# Side-chain replacements in a nanobody against an HMA domain

The target was a protein from Actinomycetes containing an HMA (heavy-metal-associated) domain, and the binder was a nanobody of 121 residues.

Target sequence: MSSTVTYTVSGMSCGHCEKAINGEVSGLPGVTAVASDAKAGTVTVTAESPLSDEQIAAAVDEAGYELVGRAA

Starting nanobody: QVQLVESGGGLVQAGGSLRLSCAASGFTDDDLVFHWYRQAPGKEREWVAAIIVWKDITHYADSVKGRFTISRDNAKNTVYLQMNSLKPEDTAVYYCNVLDLSNSYMTPNYWGQGTQVTVSS

A model of the two together, with the target as the first chain:
Amino acid sequence: MSSTVTYTVSGMSCGHCEKAINGEVSGLPGVTAVASDAKAGTVTVTAESPLSDEQIAAAVDEAGYELVGRAA
Amino acid sequence: QVQLVESGGGLVQAGGSLRLSCAASGFTDDDLVFHWYRQAPGKEREWVAAIIVWKDITHYADSVKGRFTISRDNAKNTVYLQMNSLKPEDTAVYYCNVLDLSNSYMTPNYWGQGTQVTVSS
Repeated sequence: MSSTVTYTVSGMSCGHCEKAINGEVSGLPGVTAVASDAKAGTVTVTAESPLSDEQIAAAVDEAGYELVGRAA
Repeated sequence: QVQLVESGGGLVQAGGSLRLSCAASGFTDDDLVFHWYRQAPGKEREWVAAIIVWKDITHYADSVKGRFTISRDNAKNTVYLQMNSLKPEDTAVYYCNVLDLSNSYMTPNYWGQGTQVTVSS
């Protein structure tokens, strides 16, 4: 079952951080699309099955940023 | 133009091994993430493994951990799936998928044609 979830990430300030976050998140199980928007401070992840918030948080942390949580 | 070509599939007896290849061309840099998926007849496509090329970081589905290894060629843009201790339930068409991270607002992904793996008991 495919899922798309948007997360809020702190510390995003430029396009450089978008690529770093996309790189780490894209390696998670079943991810088929990632879109980061530094202006909004968001990362949108599409995957073939739901990922845990902790998996996303770990990937965002590895990129050098901090996951705030799911966006509304 | 972008192309992904899978190869290395075939018929093998249970307990045997195969090595699949995914040759990627048409990409301008190494900002790539490769995934392997598989789809058995009448089932949904299942994620198998991933590699983040420039970090050489790998991830595996629980069903294949310890049996399958994803790796890359040092010359880049060719990714392998070494499949050991094969079981009949590993029978499927295996697909290579690559995400191109050159654009942070869009991460287009590309699929290969698939290669058949059949494991007989």

The site comprised a helical stretch of the target from G15 to G27, the loop from L28 to V31 and the strand from T32 to D37, with M1, E48 and E62 nearby. Residues are numbered sequentially along each chain, without an antibody numbering scheme.

All structures and changes in binding described here were predicted, and none was measured. Each variant was compared with the parent sequence, meaning the best design up to that point. Replacements always refer to the binder.

## D31I and A50Y

When D31I and A50Y were applied, predicted binding fell sharply. D31 in CDR1 had formed a salt bridge with target K19, while A50 in CDR2 had grazed target G27. The variant could not be placed reliably, so loss of the charge and crowding by tyrosine both remained possible causes.

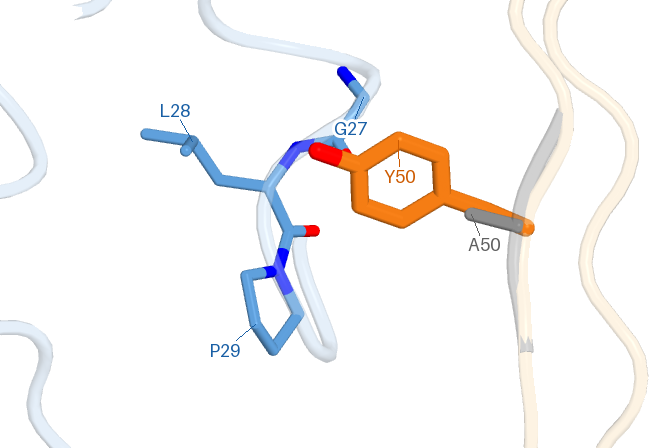
A50Y laid onto the parent's pose near target G27, L28 and P29, with the old side chain gray, the new one orange and target residues blue. These views use one predicted model apiece and draw its polar contacts as dashes; only those that persist from model to model count as bonds in the text.

## V53A and S104D

In the presence of V53A and S104D, modelled binding appeared essentially unaffected. Position 53 in CDR2 had no lasting target contact in either form. S104 in CDR3 had hydrogen-bonded to target E18, N22 and S36, whereas aspartate only brushed the helix. Binder Y105 picked up the backbone pairing with S36, which may have compensated.

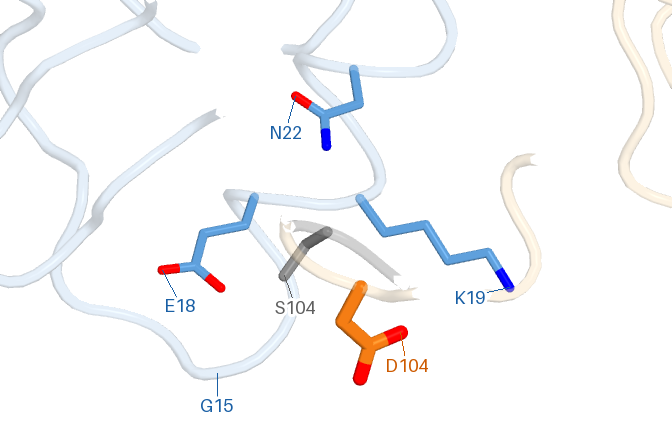
S104D with target G15, E18, K19 and N22.

## Y105K and T107S

The binder carrying Y105K and T107S, both in CDR3, roughly matched the parent sequence in predicted binding. Tyrosine had rested against target E18, and lysine formed salt bridges with E18 and D37. Serine kept threonine's hydrogen bond to the backbone of target V34 and added backbone pairing. The salt bridges may have gained little because exposed charges are already well solvated by water.

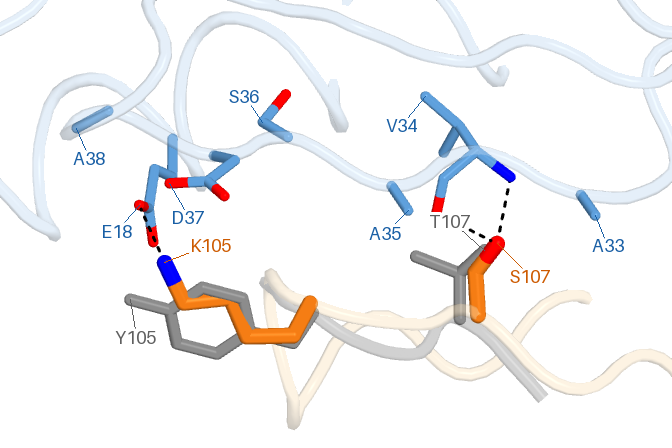
Y105K and T107S with target E18 and A33 through A38.

## K55H and Y105R

The K55H and Y105R variant was predicted to be about as able to bind as the parent sequence. In CDR2, histidine gave up lysine's salt bridge with target E24. Arginine at 105 bridged target E18 and D37 and hydrogen-bonded to the S36 backbone. Loss and gain may have cancelled, or neither may have mattered much.

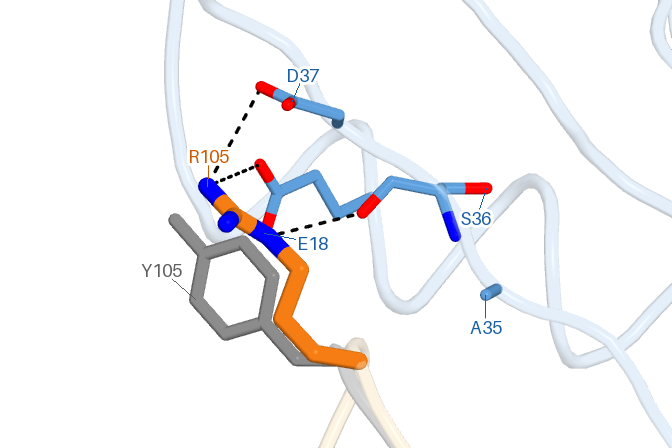
Y105R with target E18, A35, S36 and D37.

## I52L and S104D

With I52L and S104D, affinity was estimated to be close to that of the parent sequence. The CDR2 contact at 52 shifted from target G27 to E24. Aspartate at 104 again lost serine's hydrogen bonds, suggesting that they were dispensable.

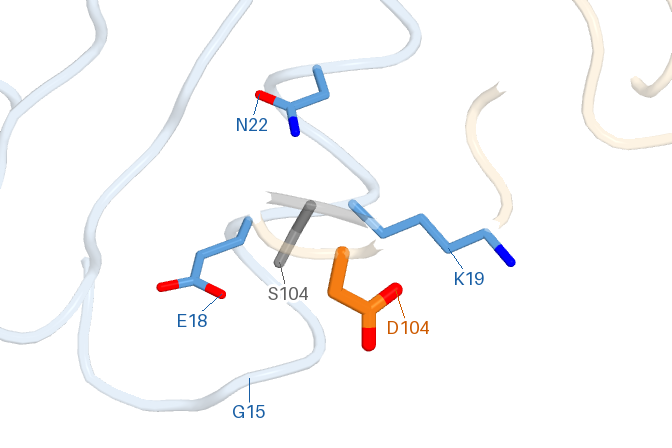
S104D beside target G15, E18, K19 and N22.

## L99V and L101F

Applying L99V and L101F made predicted binding drop steeply. These CDR3 leucines had lain against the target, L99 at T32 and L101 at N22 and S26. No trustworthy complex emerged. Valine may have been too short at 99, or phenylalanine too bulky against the helix.

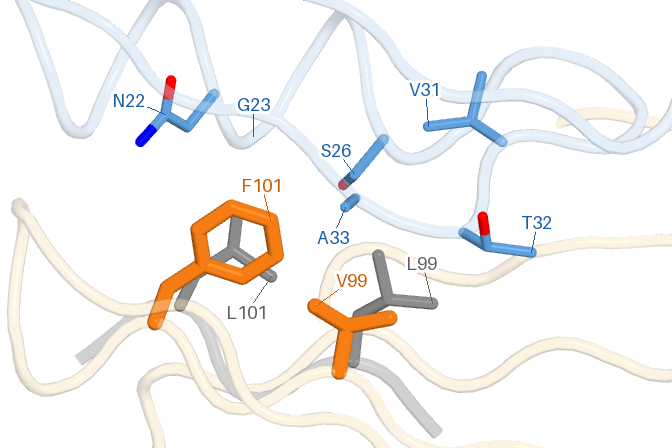
L99V and L101F with target N22, G23, S26 and V31 through A33.

## V33P and I52F

With V33P and I52F present, modelled binding appeared diminished. V33 in CDR1 had contacted target S26, and I52 had covered G27. The new arrangement was uncertain. Proline removes a backbone hydrogen-bond donor and phenylalanine needs extra room, so either could have disturbed this close fit.

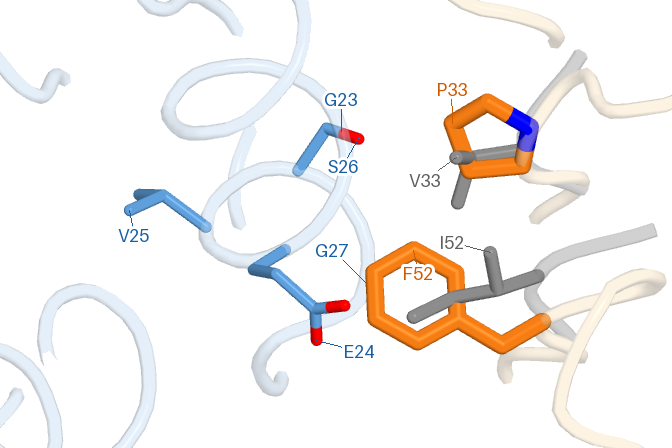
V33P and I52F with target G23 through G27.

## D31Y and L101F

The binder carrying D31Y and L101F was predicted to underperform the parent sequence badly, and its position on the target was unresolved. Tyrosine could not reproduce the salt bridge with target K19, and phenylalanine again put a rigid ring where leucine had met N22 and S26.

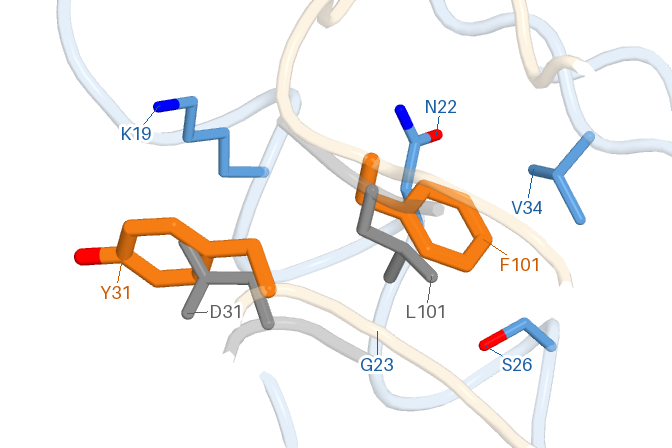
D31Y and L101F with target K19, N22, G23, S26 and V34.

## D31W and L101Y

The D31W and L101Y variant was expected to be much less able to bind. Different aromatics at the same positions again gave no dependable model. The charge facing target K19 was gone and the side chain facing N22 and S26 had grown, and these effects could not be separated.

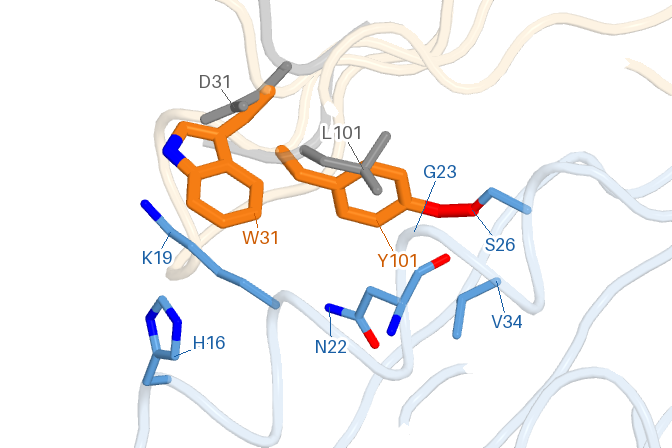
D31W and L101Y with target H16, K19, N22, G23, S26 and V34.

## D31W and S104Y

For D31W with S104Y, estimated affinity was lower than that of the parent sequence, and the binding geometry was doubtful. Leucine stayed at 101, which cast suspicion on losing the bridge to target K19. However, tyrosine might also have crowded the space serine had occupied beside target E18.

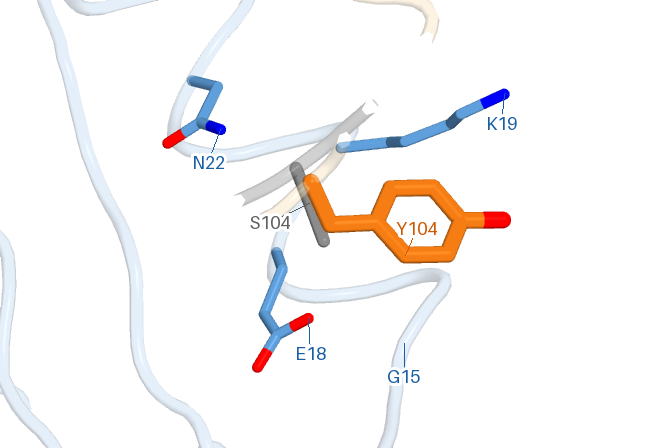
S104Y with target G15, E18, K19 and N22.

## L99I and L101V

When L99I and L101V were applied, predicted binding went up. Where leucine had met target T32, isoleucine reached S26, V31 and T32. Valine at 101 settled against target G23 in place of N22 and S26. Glycine leaves a helix surface open to close approach, and these compact, β-branched side chains probably fitted it better, even though binder S104 lost its bonds to E18 and S36. This variant became the parent sequence.

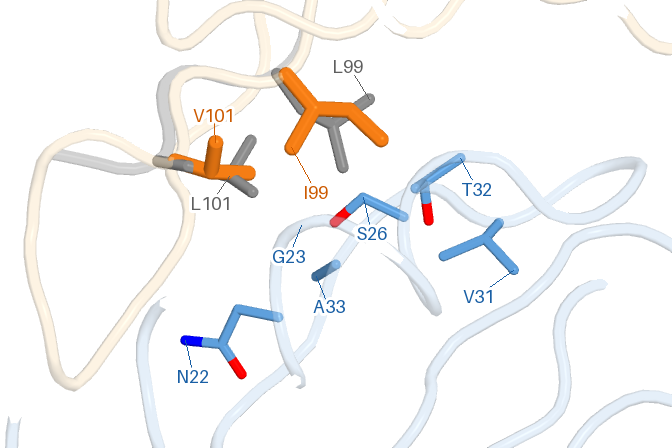
L99I and L101V with target N22, G23, S26 and V31 through A33.

## D31E and T107I

In the presence of D31E and T107I, computed binding appeared greatly diminished. Glutamate preserved the salt bridge with target K19. Isoleucine still touched target N22 and V34, but had no hydroxyl to bond with the V34 backbone. Since serine had been tolerated here, the hydroxyl was the likelier loss, although a cost from the longer glutamate was not excluded.

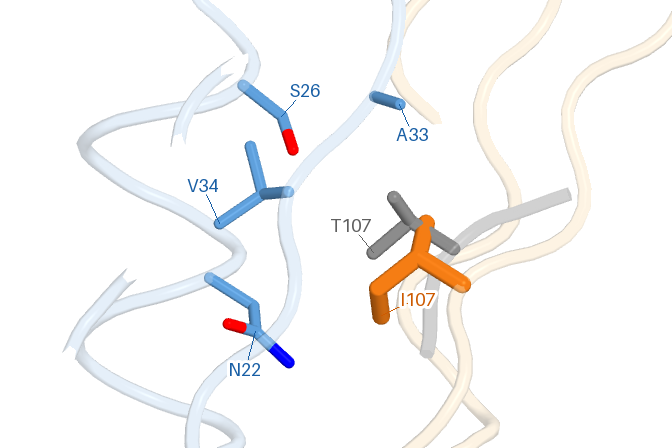
T107I with target N22, S26, A33 and V34.

## D31P and N109H

The binder carrying D31P and N109H fell short of the parent sequence in predicted binding. Proline lost contact with target K19. Histidine in CDR3 stayed against target T32 but lacked asparagine's hydrogen bond to its backbone. New bonds from binder S102 to K19 and S104 to E18 apparently did not make up the difference.

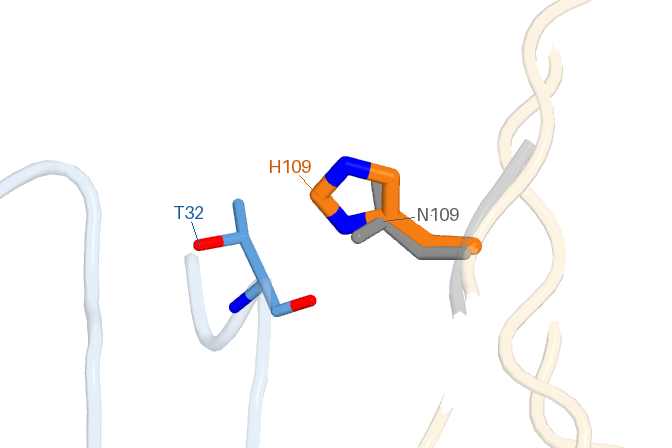
N109H with target T32.

## S102V and N103L

The S102V and N103L variant was predicted to bind about as well as the parent sequence. Serine had only skimmed target K19, and valine made no persistent contact. Position 103 stayed marginal to target N22. Binder S104 regained its bonds to E18 and S36 while V101 left G23, but hydrophobicity at this edge of CDR3 brought no evident benefit.

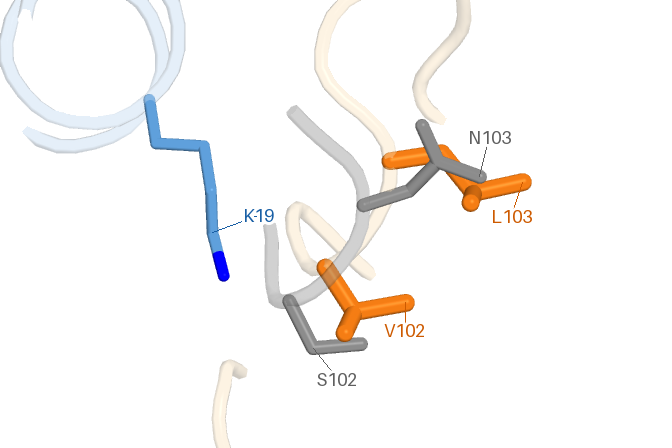
S102V and N103L with target K19.

## V33Q and I99V

With V33Q and I99V, affinity was estimated to be far below that of the parent sequence, and no reliable placement was found. Both original residues had contacted target S26, with I99 also reaching V31 and T32. A longer polar residue at 33 and a shorter one at 99 plausibly spoiled that shared packing.

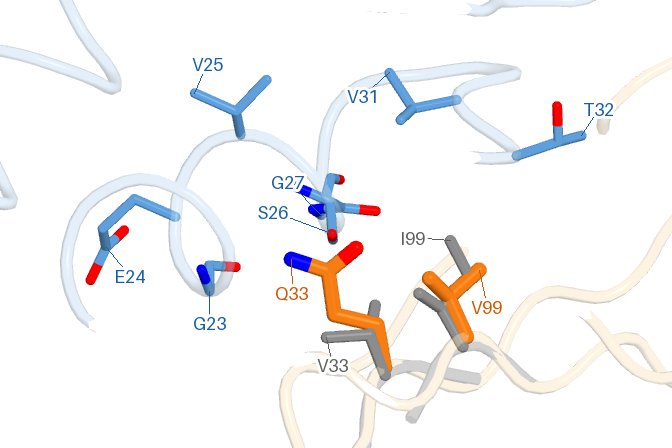
V33Q and I99V laid onto the parent's pose, with target G23 through G27, V31 and T32.

## F34Y and N103Y

Applying F34Y and N103Y raised predicted binding. Position 34 in CDR1 had no sustained target contact before or after, and Y103 only brushed target K19 and N22, so direct contacts did not explain the gain. The backbone of binder Y105, however, formed hydrogen bonds with target E18, N22 and S36, suggesting a better-seated CDR3. Both replacements entered the parent sequence.

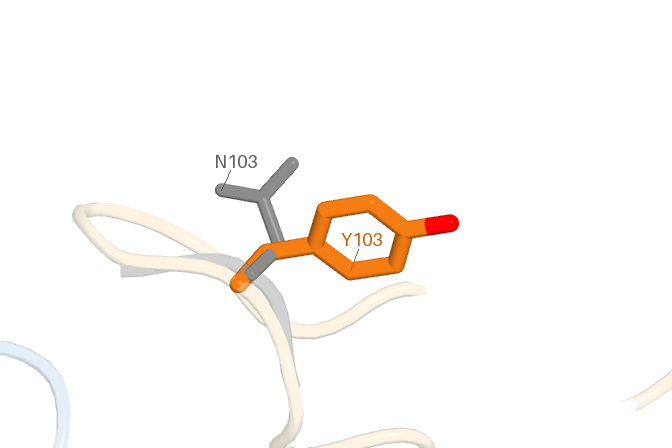
N103Y, with no target residue close enough to be drawn.

## I99L and V101L

With I99L and V101L restoring the original leucines, modelled binding appeared strongly reduced. L99 touched the same target residues as isoleucine, while L101 extended to N22 as well as G23. Binder Y105 lost its backbone bonds to E18 and N22, so the leucines may have displaced the loop. The reversal supported the I99 and V101 pair without showing which mattered more.

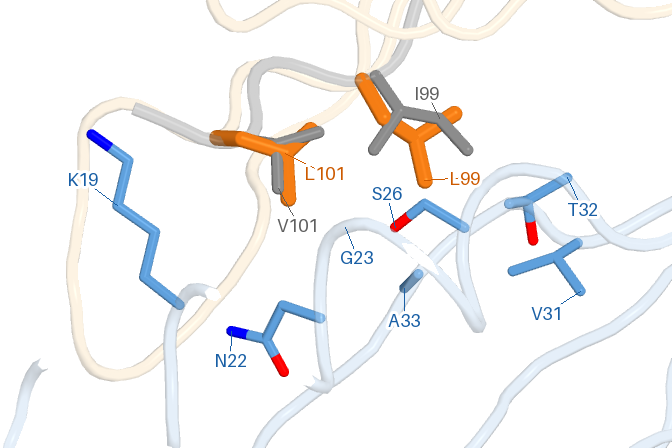
I99L and V101L with target K19, N22, G23, S26 and V31 through A33.

## I52L and P108K

The binder carrying I52L and P108K was predicted to outperform the parent sequence. Leucine kept the contact with target G27, and neither residue at 108 in CDR3 engaged the target steadily. Binder H35 gained contact with G27 but lost a hydrogen bond to V31, and N109 lost its bond to T32. These contacts left the gain unexplained. I52L had earlier been neutral alongside S104D, hinting at P108K, but the background had changed. Both replacements were carried forward.

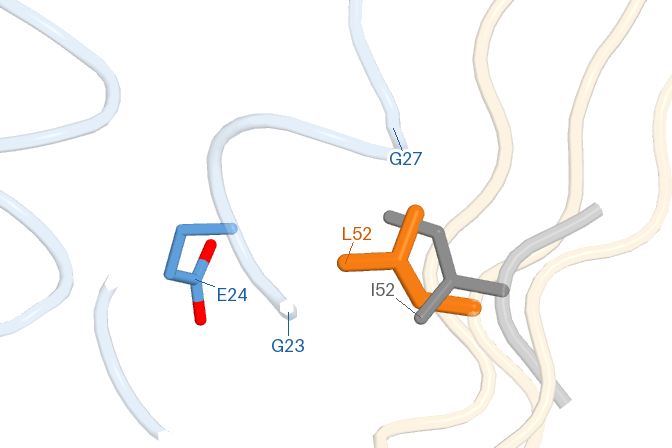
I52L with target G23, E24 and G27.

## D31E and H35Y

The D31E and H35Y variant was expected to be far less able to bind, and its orientation was uncertain. H35 in CDR1 had hydrogen-bonded to the backbone of target S26 and lain against G27, where tyrosine may have been too long. Glutamate had earlier maintained the bridge to K19, but that variant had also fared poorly, so neither replacement could be cleared.

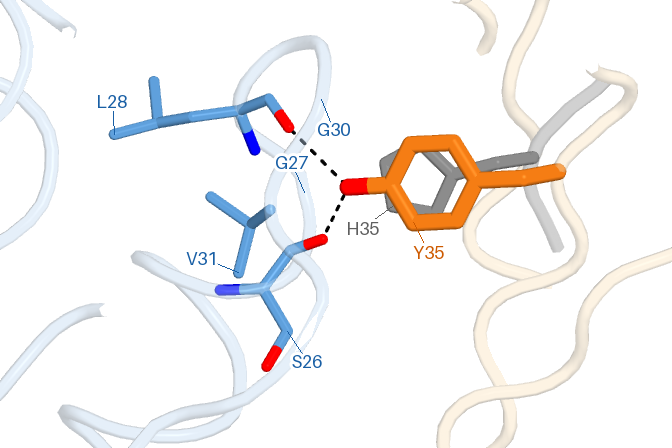
H35Y with target S26, G27, L28, G30 and V31.

## The resulting design

The best design carried F34Y, I52L, L99I, L101V, N103Y and P108K. Its predicted binding was far better than that of the starting nanobody, and its interface was modelled with confidence.

Final sequence: QVQLVESGGGLVQAGGSLRLSCAASGFTDDDLVYHWYRQAPGKEREWVAAILVWKDITHYADSVKGRFTISRDNAKNTVYLQMNSLKPEDTAVYYCNVIDVSYSYMTKNYWGQGTQVTVSS

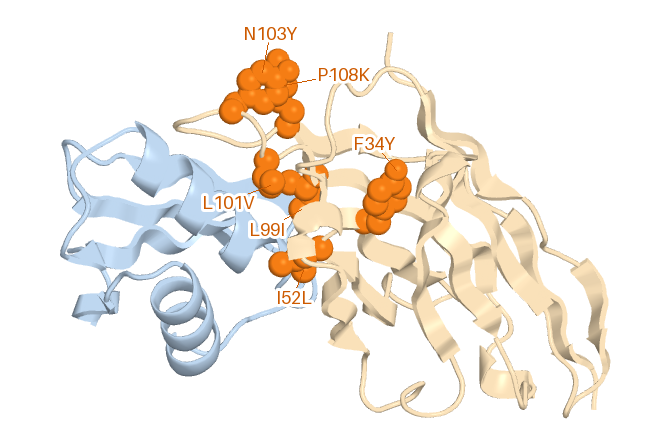
The final complex, with the target pale blue, the binder pale orange and side chains that differ from the start as orange spheres.

## What the predictions favor

The predictions favored compact aliphatic side chains against target G23, S26, G27 and V31: binder V33, leucine or isoleucine at 52, and especially I99 paired with V101. Around them, binder H35 bonded to the S26 backbone, and Y37, W47 and W54, never varied, covered P29, G30 and G23.

Along the target strand, the models favored backbone pairing from binder 105 and 107, with a small hydroxyl-bearing residue at 107 facing V34. They also favored aspartate at 31 opposite target K19, since every variant replacing it did worse, although each carried a second replacement. Binder R45 and K55 supplied further salt bridges, but adding positive charge at 105 gave no net gain. Y34, Y103 and K108 accompanied improvements for reasons that remained unclear.

On this paired evidence, the choices to avoid were aromatics at 101, valine at 99, proline or glutamine at 33, larger rings at 35, 50, 52 or 104, and loss of the hydroxyl at 107.